Substitutions in a nanobody against ribosomal protein uL13

Our target is the large ribosomal subunit protein uL13 from the DPANN group.

Target sequence: MEKKTIIMNAENSIVGRLASFAAKNALEGNQVVIINAEKAILTGSKQSALSRMKRKLDLRGKGNPRKGPKFSRMPDRVLRRAVRGMLPFTSRRGREALRRVMVFISVPAEFQGKELTKLPGAKVEKRKKYVELGEVCRLLGARW

Starting nanobody, numbered sequentially along the chain: EVQLVESGGGLVQAGGSLRLSCVASGIPISLLFIAWYRQPPGNERDWVATIAEDAILYADSVKGRFTVSRDNAKNTLYLQMNSLEPEDTATYYCWDSIIDIWGQGTLVTVSS

Backbone model:
């Protein structure tokens, strides 16, 4: 079975669609690299997206006395969790697929100049509002 | 407190249809990356489908028979199950991948 490295540019790509494509390729046995994670987009107004994401992340990290892992506000970590949601992660197959997925902020040197995989439907030009994932993460306190 | 609550399970004959609901409370459903999972009696939990924003992905075993939809006004995720088979018998769960929470589950039994 042929194993490939699929390099995906998250810029101007809707998070859910990007995550679905990444998950499919990882399940097929490919290595998946997502670059420019901070430039992925969430549809909806900036204020709406910020409010909803802040509510989620603050709930897990603050109001619970448990000392379990805290969810990162970094865009690469948030995007990787979105990919996890598109995998059968409760199975060994899904967990191994997630290990094949690497997500980066900006473009790491080893991937500069490499051929990028075309993302179907990722650049849908709608008159709907959208906001970059990185912008939301920065407003929630992330720095990179 | 944040909860996901499934409902709509029950007994149905093979070939029948059933619609499950997953109601979110304490969190808007519109940003949730929610999956449906199922656990057949005595077996491991199986992934069924995931919705993230407008992207939907289905397990091969349910493609063409199951449909996921979302109603943001009701803060509810739906799983429409058609052409049900006895192999679809399971407890069905919804799960959010970002904050890692599970519902309590709803039992679906498909008789021959």
């Amino acid at each position: 079975m042929e194993k490939k490295t699929i390099i995906m540019n998250a810029e101007n790509s809707i998070v859910g669609r990007l995550a679905s494509f990444a998950a499919k390729n990882a399940l097929e046995g490919n290595q998946v690299v997502i670059i420019n994670a901070e430039k992925a987009i969430l549809t909806g107004s900036k204020q709406s997206a910020l409010s909803r994401m802040k509510r989620k992340l603050d709930l897990r990290g603050k109001g619970n006395p448990r000392k379990g892992p805290k969810f990162s506000r970094m865009p690469d970590r948030v995007l990787r969790r979105a990919v996890r949601g598109m995998l059968p992660f409760t199975s060994r197959r899904g967990r191994e697929a997630l290990r094949r997925v690497m997500v980066f902020i900006s473009v790491p040197a080893e991937f500069q100049g490499k051929e990028l995989t075309k993302l179907p439907g990722a650049k849908v030009e709608k008159r709907k509002k959208y906001v970059e994932l990185g912008e939301v993460c920065r407003l929630l306190g992330a720095r990179w | 407190e944040v909860q996901l609550v499934e409902s709509g399970g029950g007994l149905v004959q093979a070939g029948g249809s059933l619609r499950l609901s997953c109601v979110a409370s304490g969190i808007p459903i519109s940003l949730l990356f929610i999956a449906w999972y199922r656990q057949p009696p005595g077996n491991e939990r199986d992934w069924v489908a995931t919705i993230a924003e407008d992207a939907i992905l289905y397990a091969d075993s349910v493609k063409g028979r199951f449909t996921v939809s979302r109603d943001n006004a009701k803060n509810t995720l739906y799983l429409q199950m058609n052409s049900l088979e006895p192999e679809d018998t399971a407890t069905y769960y919804c799960w959010d991948s970002i904050i890692d929470i599970w519902g309590q589950g709803t039992l679906v039994t498909v008789s021959s």

Every structure and binding change here reflects a prediction model's view of the interface, and nothing is measured.

We begin with L32M, in the nanobody's CDR1, where the leucine only grazes target K56. The substitution is predicted to be beneficial, and it enters the working design. Methionine makes the same faint contact, so the contacts do not explain the gain.

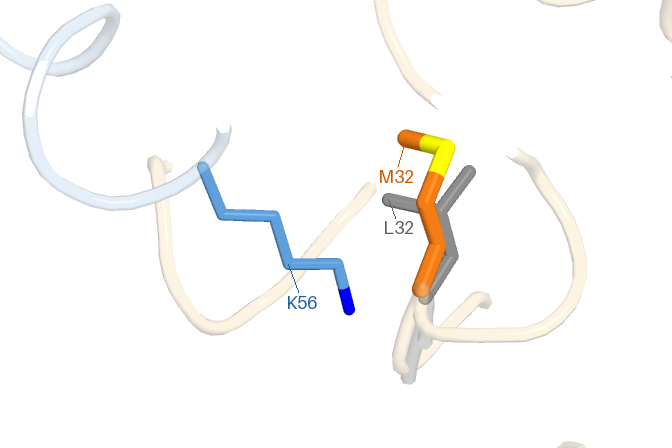
L32M beside target K56, with the old side chain in gray, the new one in orange and the target's residues in blue. Throughout, dashed lines are the polar contacts of just the one model drawn; the text counts only contacts that most of the models share.

Next comes E53D in CDR2, where the glutamate hydrogen-bonds to the backbone of target G16. This variant outperforms the working design in silico, and we carry it forward. Aspartate keeps that bond, rests against target I14 and G16, and forms a salt bridge with target K46, which binder L31 now touches too. The shorter side chain probably seats the acid more snugly.

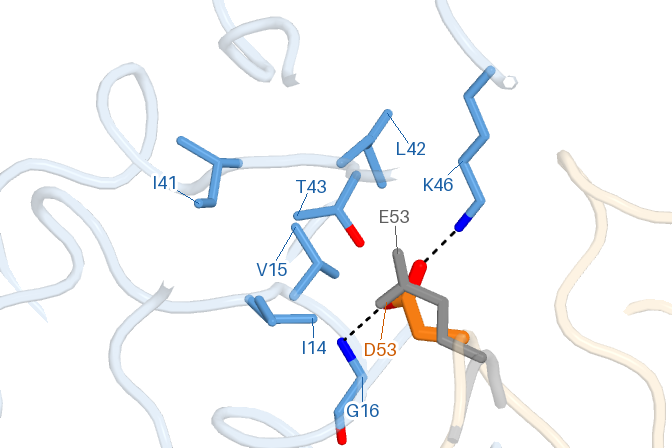
E53D among target I14, G16 and K46.

Round three, D53N, swaps that same aspartate, with its contacts to target I14, G16 and K46, for an amide. The predicted effect is strongly negative, so D53 stays. The nanobody can no longer be placed reliably on the target. Since the two side chains are nearly the same shape, the acidic group seems to matter, though we cannot single out one contact.

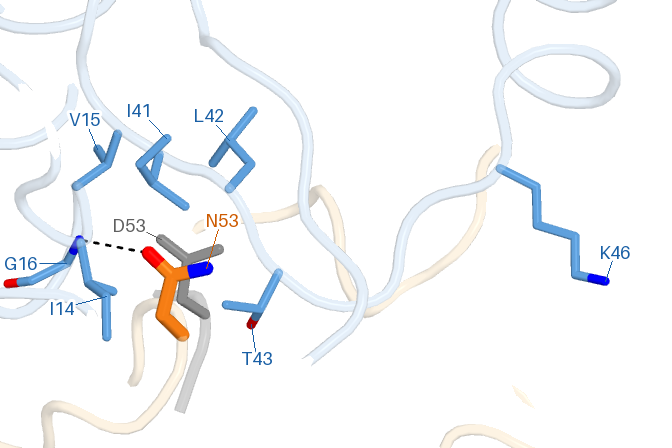
D53N with target I14, G16 and K46.

Two positions along, A55T replaces an alanine that lies against target G16. It is predicted to be neutral, and we keep alanine. Threonine touches target M86 instead, perhaps trading one modest contact for another.

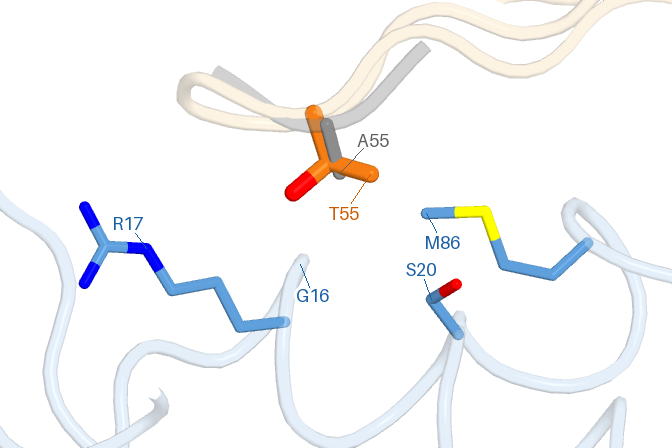
A55T near target G16 and M86.

In CDR3, I98M alters a residue that contacts target F71, V78, R81 and A82 and bonds to R81 through its own backbone. Predicted binding hardly changes, and the substitution is set aside. Methionine touches only R81 and A82, and the nanobody shifts. CDR1 gains target R52 and R55 while leaving A49 and K46, and binder D53 loses its salt bridge. These gains and losses may cancel.

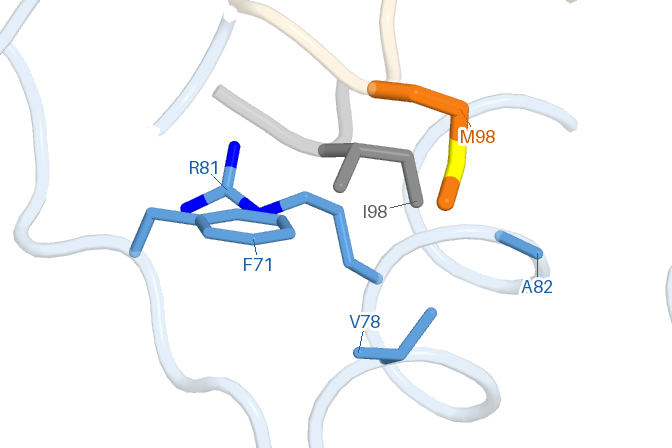
I98M with target F71, V78, R81 and A82.

Next door, S97A removes a hydroxyl that hydrogen-bonds to the backbone of target R81. The serine's own backbone also bonds to target R84. The substitution is predicted to impair binding, so serine remains. Alanine makes only a backbone bond to R81, and binder W102 loses touch with target F89. The hydroxyl may help position this stretch of CDR3.

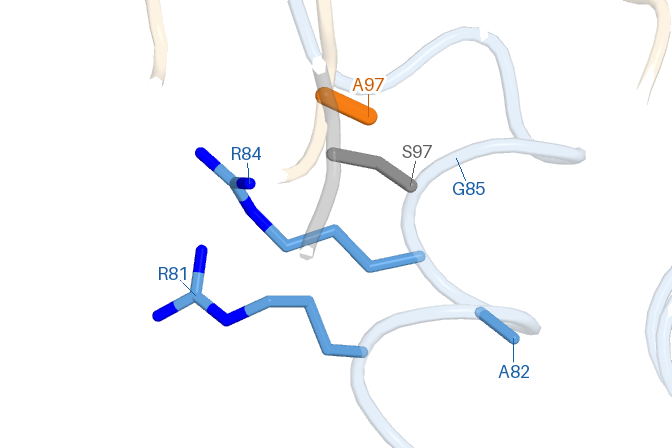
S97A beside target R81 and R84.

Round seven is I101L, at a CDR3 position with no lasting target contact. The variant performs about as well in silico, and is not adopted. Leucine finds no steady partner either. Elsewhere, binder F33 reaches target G16 and binder D53 again loses its bridge to target K46, which suggests that this bridge alone does not account for the value of aspartate.

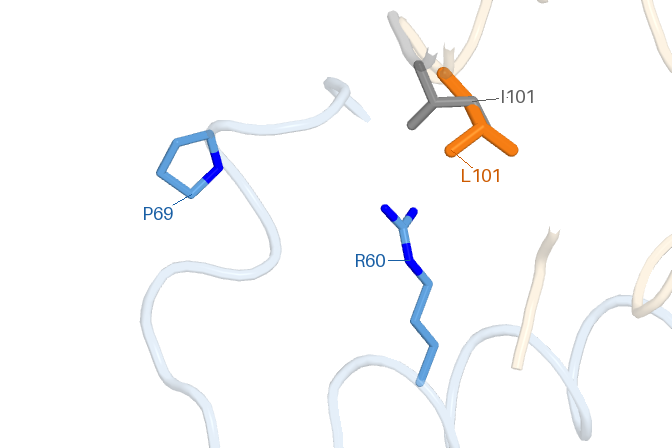
I101L with target R60 and P69.

With S97T we return to the serine that bonds to target R81 and R84. The predicted effect is neutral, leaving the working design unchanged. Threonine keeps the R84 bond, loses the one to R81 and leans on target G85, while the nanobody shifts away from target A49 and K46. Unlike alanine, it preserves both a hydroxyl and the R84 bond, and either could explain why it is tolerated.

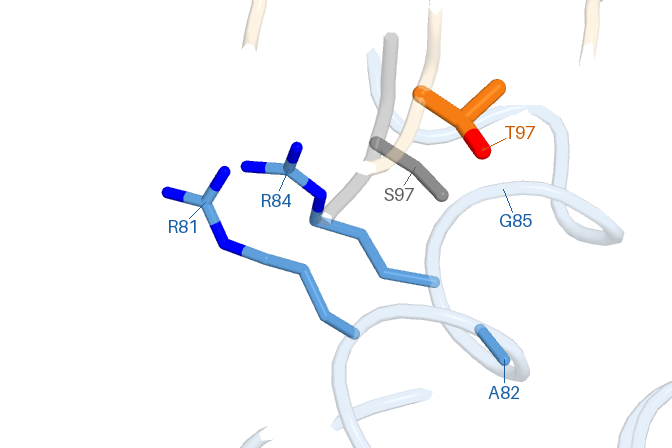
S97T beside target R81, R84 and G85.

Back in CDR2, L57R replaces a leucine resting on target M86. This is predicted to improve binding, and R57 joins the working design. Arginine still lies against M86, but also reaches target S20 and hydrogen-bonds to the M86 backbone. Its long stem apparently does leucine's job while its polar tip adds an anchor.

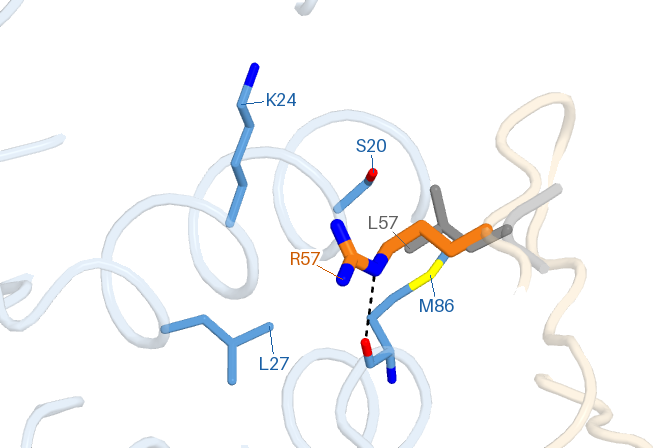
L57R near target S20 and M86.

Round ten combines G26P, I27D and F33W in CDR1 with I98L in CDR3. Going in, G26 just brushes target K56, I27 has no stable partner, and F33 sits against target V15, L42 and A82. Binder I98 contacts target V78, R81 and A82, with a backbone bond to R81. Together the substitutions are predicted to be beneficial, and we keep all four.

The nanobody settles differently. Its P26 meets target R55, D27 forms salt bridges with target R52 and R55, W33 covers the same patch as phenylalanine, and L98 lies against target R52 and F71. Binder M32 also touches R52, binder D96 forms a salt bridge with it, and binder R57 reaches target A23. Meanwhile, binder Y37 and S97 give up their hydrogen bonds to the target. Pairing acids with arginines plausibly helps, but no single substitution can take the credit.

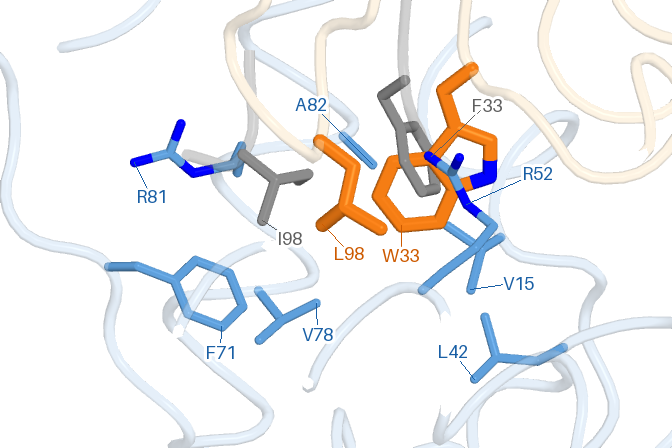
I98L and F33W with target V15, L42, R52, F71 and A82.

Now L31Q changes a CDR1 leucine that skims target T43, G44, S48 and R52. It is predicted to be neutral, so leucine stays. Glutamine hydrogen-bonds to S48, binder A55 meets target R17, and the backbone of binder L98 bonds to target R81. The new polar bonds may only repay the cost of displacing water.

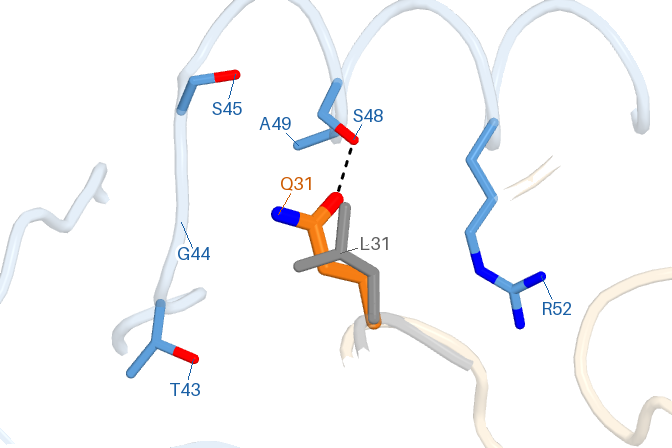
L31Q near target T43, G44, S48 and R52.

In CDR2, T50L replaces a threonine that nestles against target G85 and M86 and hydrogen-bonds to the G85 backbone. The variant underperforms in silico and is dropped. Leucine touches target M86 and L87, but the G85 bond is gone and binder R57 leaves target A23. Losing that bond probably outweighs the contacts gained by binder A52 and S97.

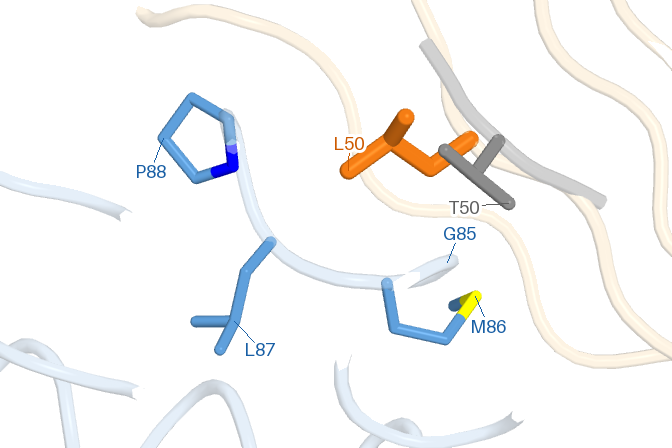
T50L with target G85, M86 and L87.

Nearby, A52W puts tryptophan where the binder's alanine makes only glancing contact with target G16 and M86. It is predicted to be strongly deleterious, and we retain alanine. The ring contacts target G16 and A82, while binder D53 no longer rests on G16 and binder R57 loses target A23. The added bulk likely pushes its CDR2 neighbours out of place.

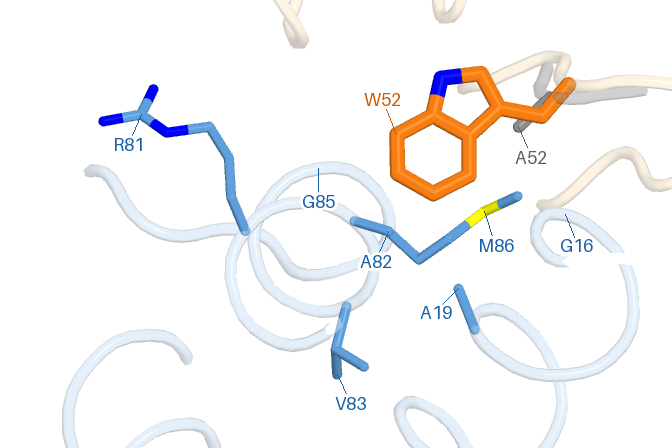
A52W among target G16, A82 and M86.

Round fourteen combines P26Q, D53F, R57G and W95Y. On the target, the proline touches R55, the aspartate I14 and G16, the arginine S20, A23 and M86, and the CDR3 tryptophan R84, G85 and F89. The set is predicted to impair binding severely, and none of it is kept. No dependable binding arrangement emerges. Losing D53 and R57 is a plausible cause given earlier rounds, but the four effects cannot be separated.

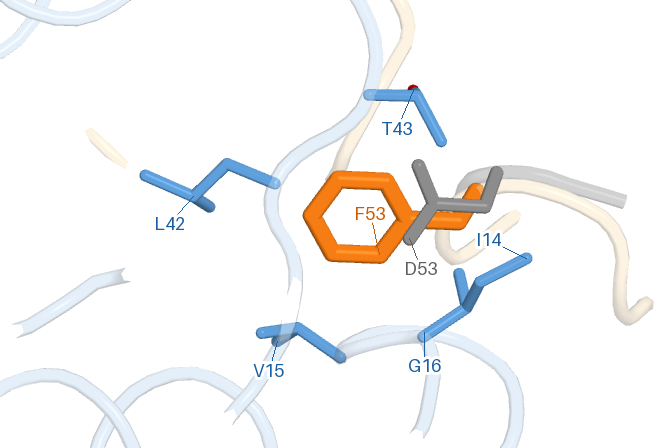
D53F near target I14 and G16, with the variant laid onto the working design's pose.

Round fifteen combines D53S, R57A, D96N and I99A. Binder D53 and R57 hydrogen-bond to the target backbone at G16 and M86, respectively. In CDR3, D96 pairs with target R52, while I99 lies along target K56 and makes a backbone bond to it. This variant underperforms by a wide margin in silico and is discarded. Again its placement is too uncertain to read contacts from, perhaps because several anchors disappear at once.

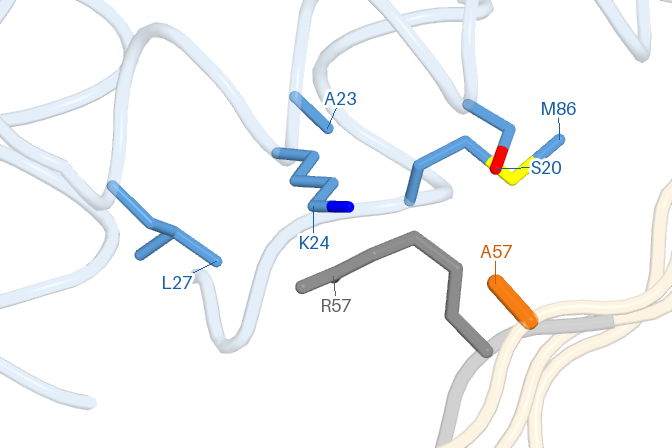
R57A with target S20, A23 and M86.

R57I then changes only the arginine that spans target S20, A23 and M86. The predicted effect is negative, so arginine stays. Isoleucine touches just M86, without the hydrogen bond, as leucine did. Both results suggest that hydrophobic contact alone is worth less here than reach and a polar tip.

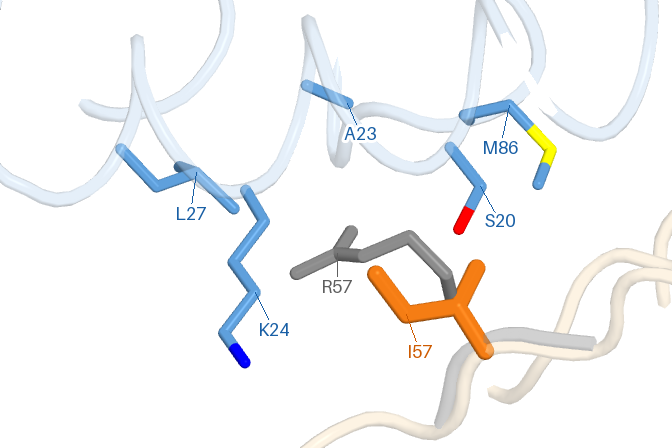
R57I with target S20, A23 and M86.

The best design overall is therefore the one from round ten, carrying G26P, I27D, L32M, F33W, E53D, L57R and I98L. It far outperforms the starting nanobody in silico, and its interface is predicted with confidence.

Final sequence: EVQLVESGGGLVQAGGSLRLSCVASPDPISLMWIAWYRQPPGNERDWVATIADDAIRYADSVKGRFTVSRDNAKNTLYLQMNSLEPEDTATYYCWDSLIDIWGQGTLVTVSS

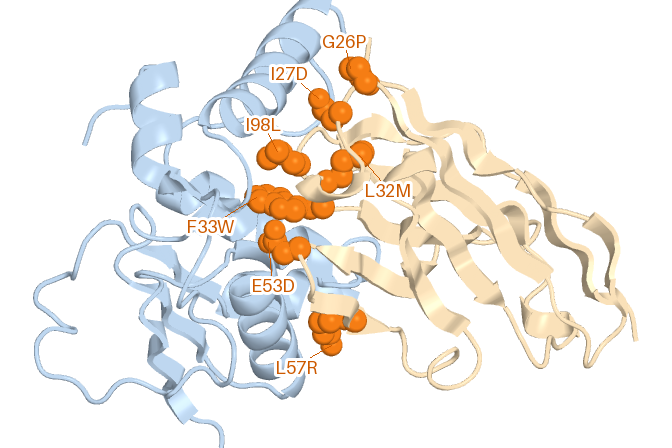
The final complex, with the target in pale blue, the binder in pale orange and the side chains that differ from the start as orange spheres.

So what does this target want? The predictions speak most clearly about the binder's CDR2. They favor aspartate at 53 against target I14 and G16, threonine at 50 to bond with the backbone of target G85, arginine at 57 to bond with that of target M86, and a small residue at 52. In CDR1 they prefer methionine to leucine at 32, for unclear reasons.

They also favor, though only as a combination, proline at 26, aspartate at 27 facing target R52 and R55, tryptophan at 33 on the hydrophobic patch of target V15, L42 and A82, and leucine at 98. In the modelled complex, binder D54, D96 and D100 pair with target R17, R52 and R84, while the binder's aromatic Y37, W47 and W95 cover the target loop from P88 to T90.

The predictions are indifferent to the substitutions tried at binder positions 31, 55 and 101. They disfavor a bulky ring at 52, losing the acid at 53, leucine at 50, a purely hydrophobic side chain at 57 and, at least in the earlier pose, removing the hydroxyl at 97.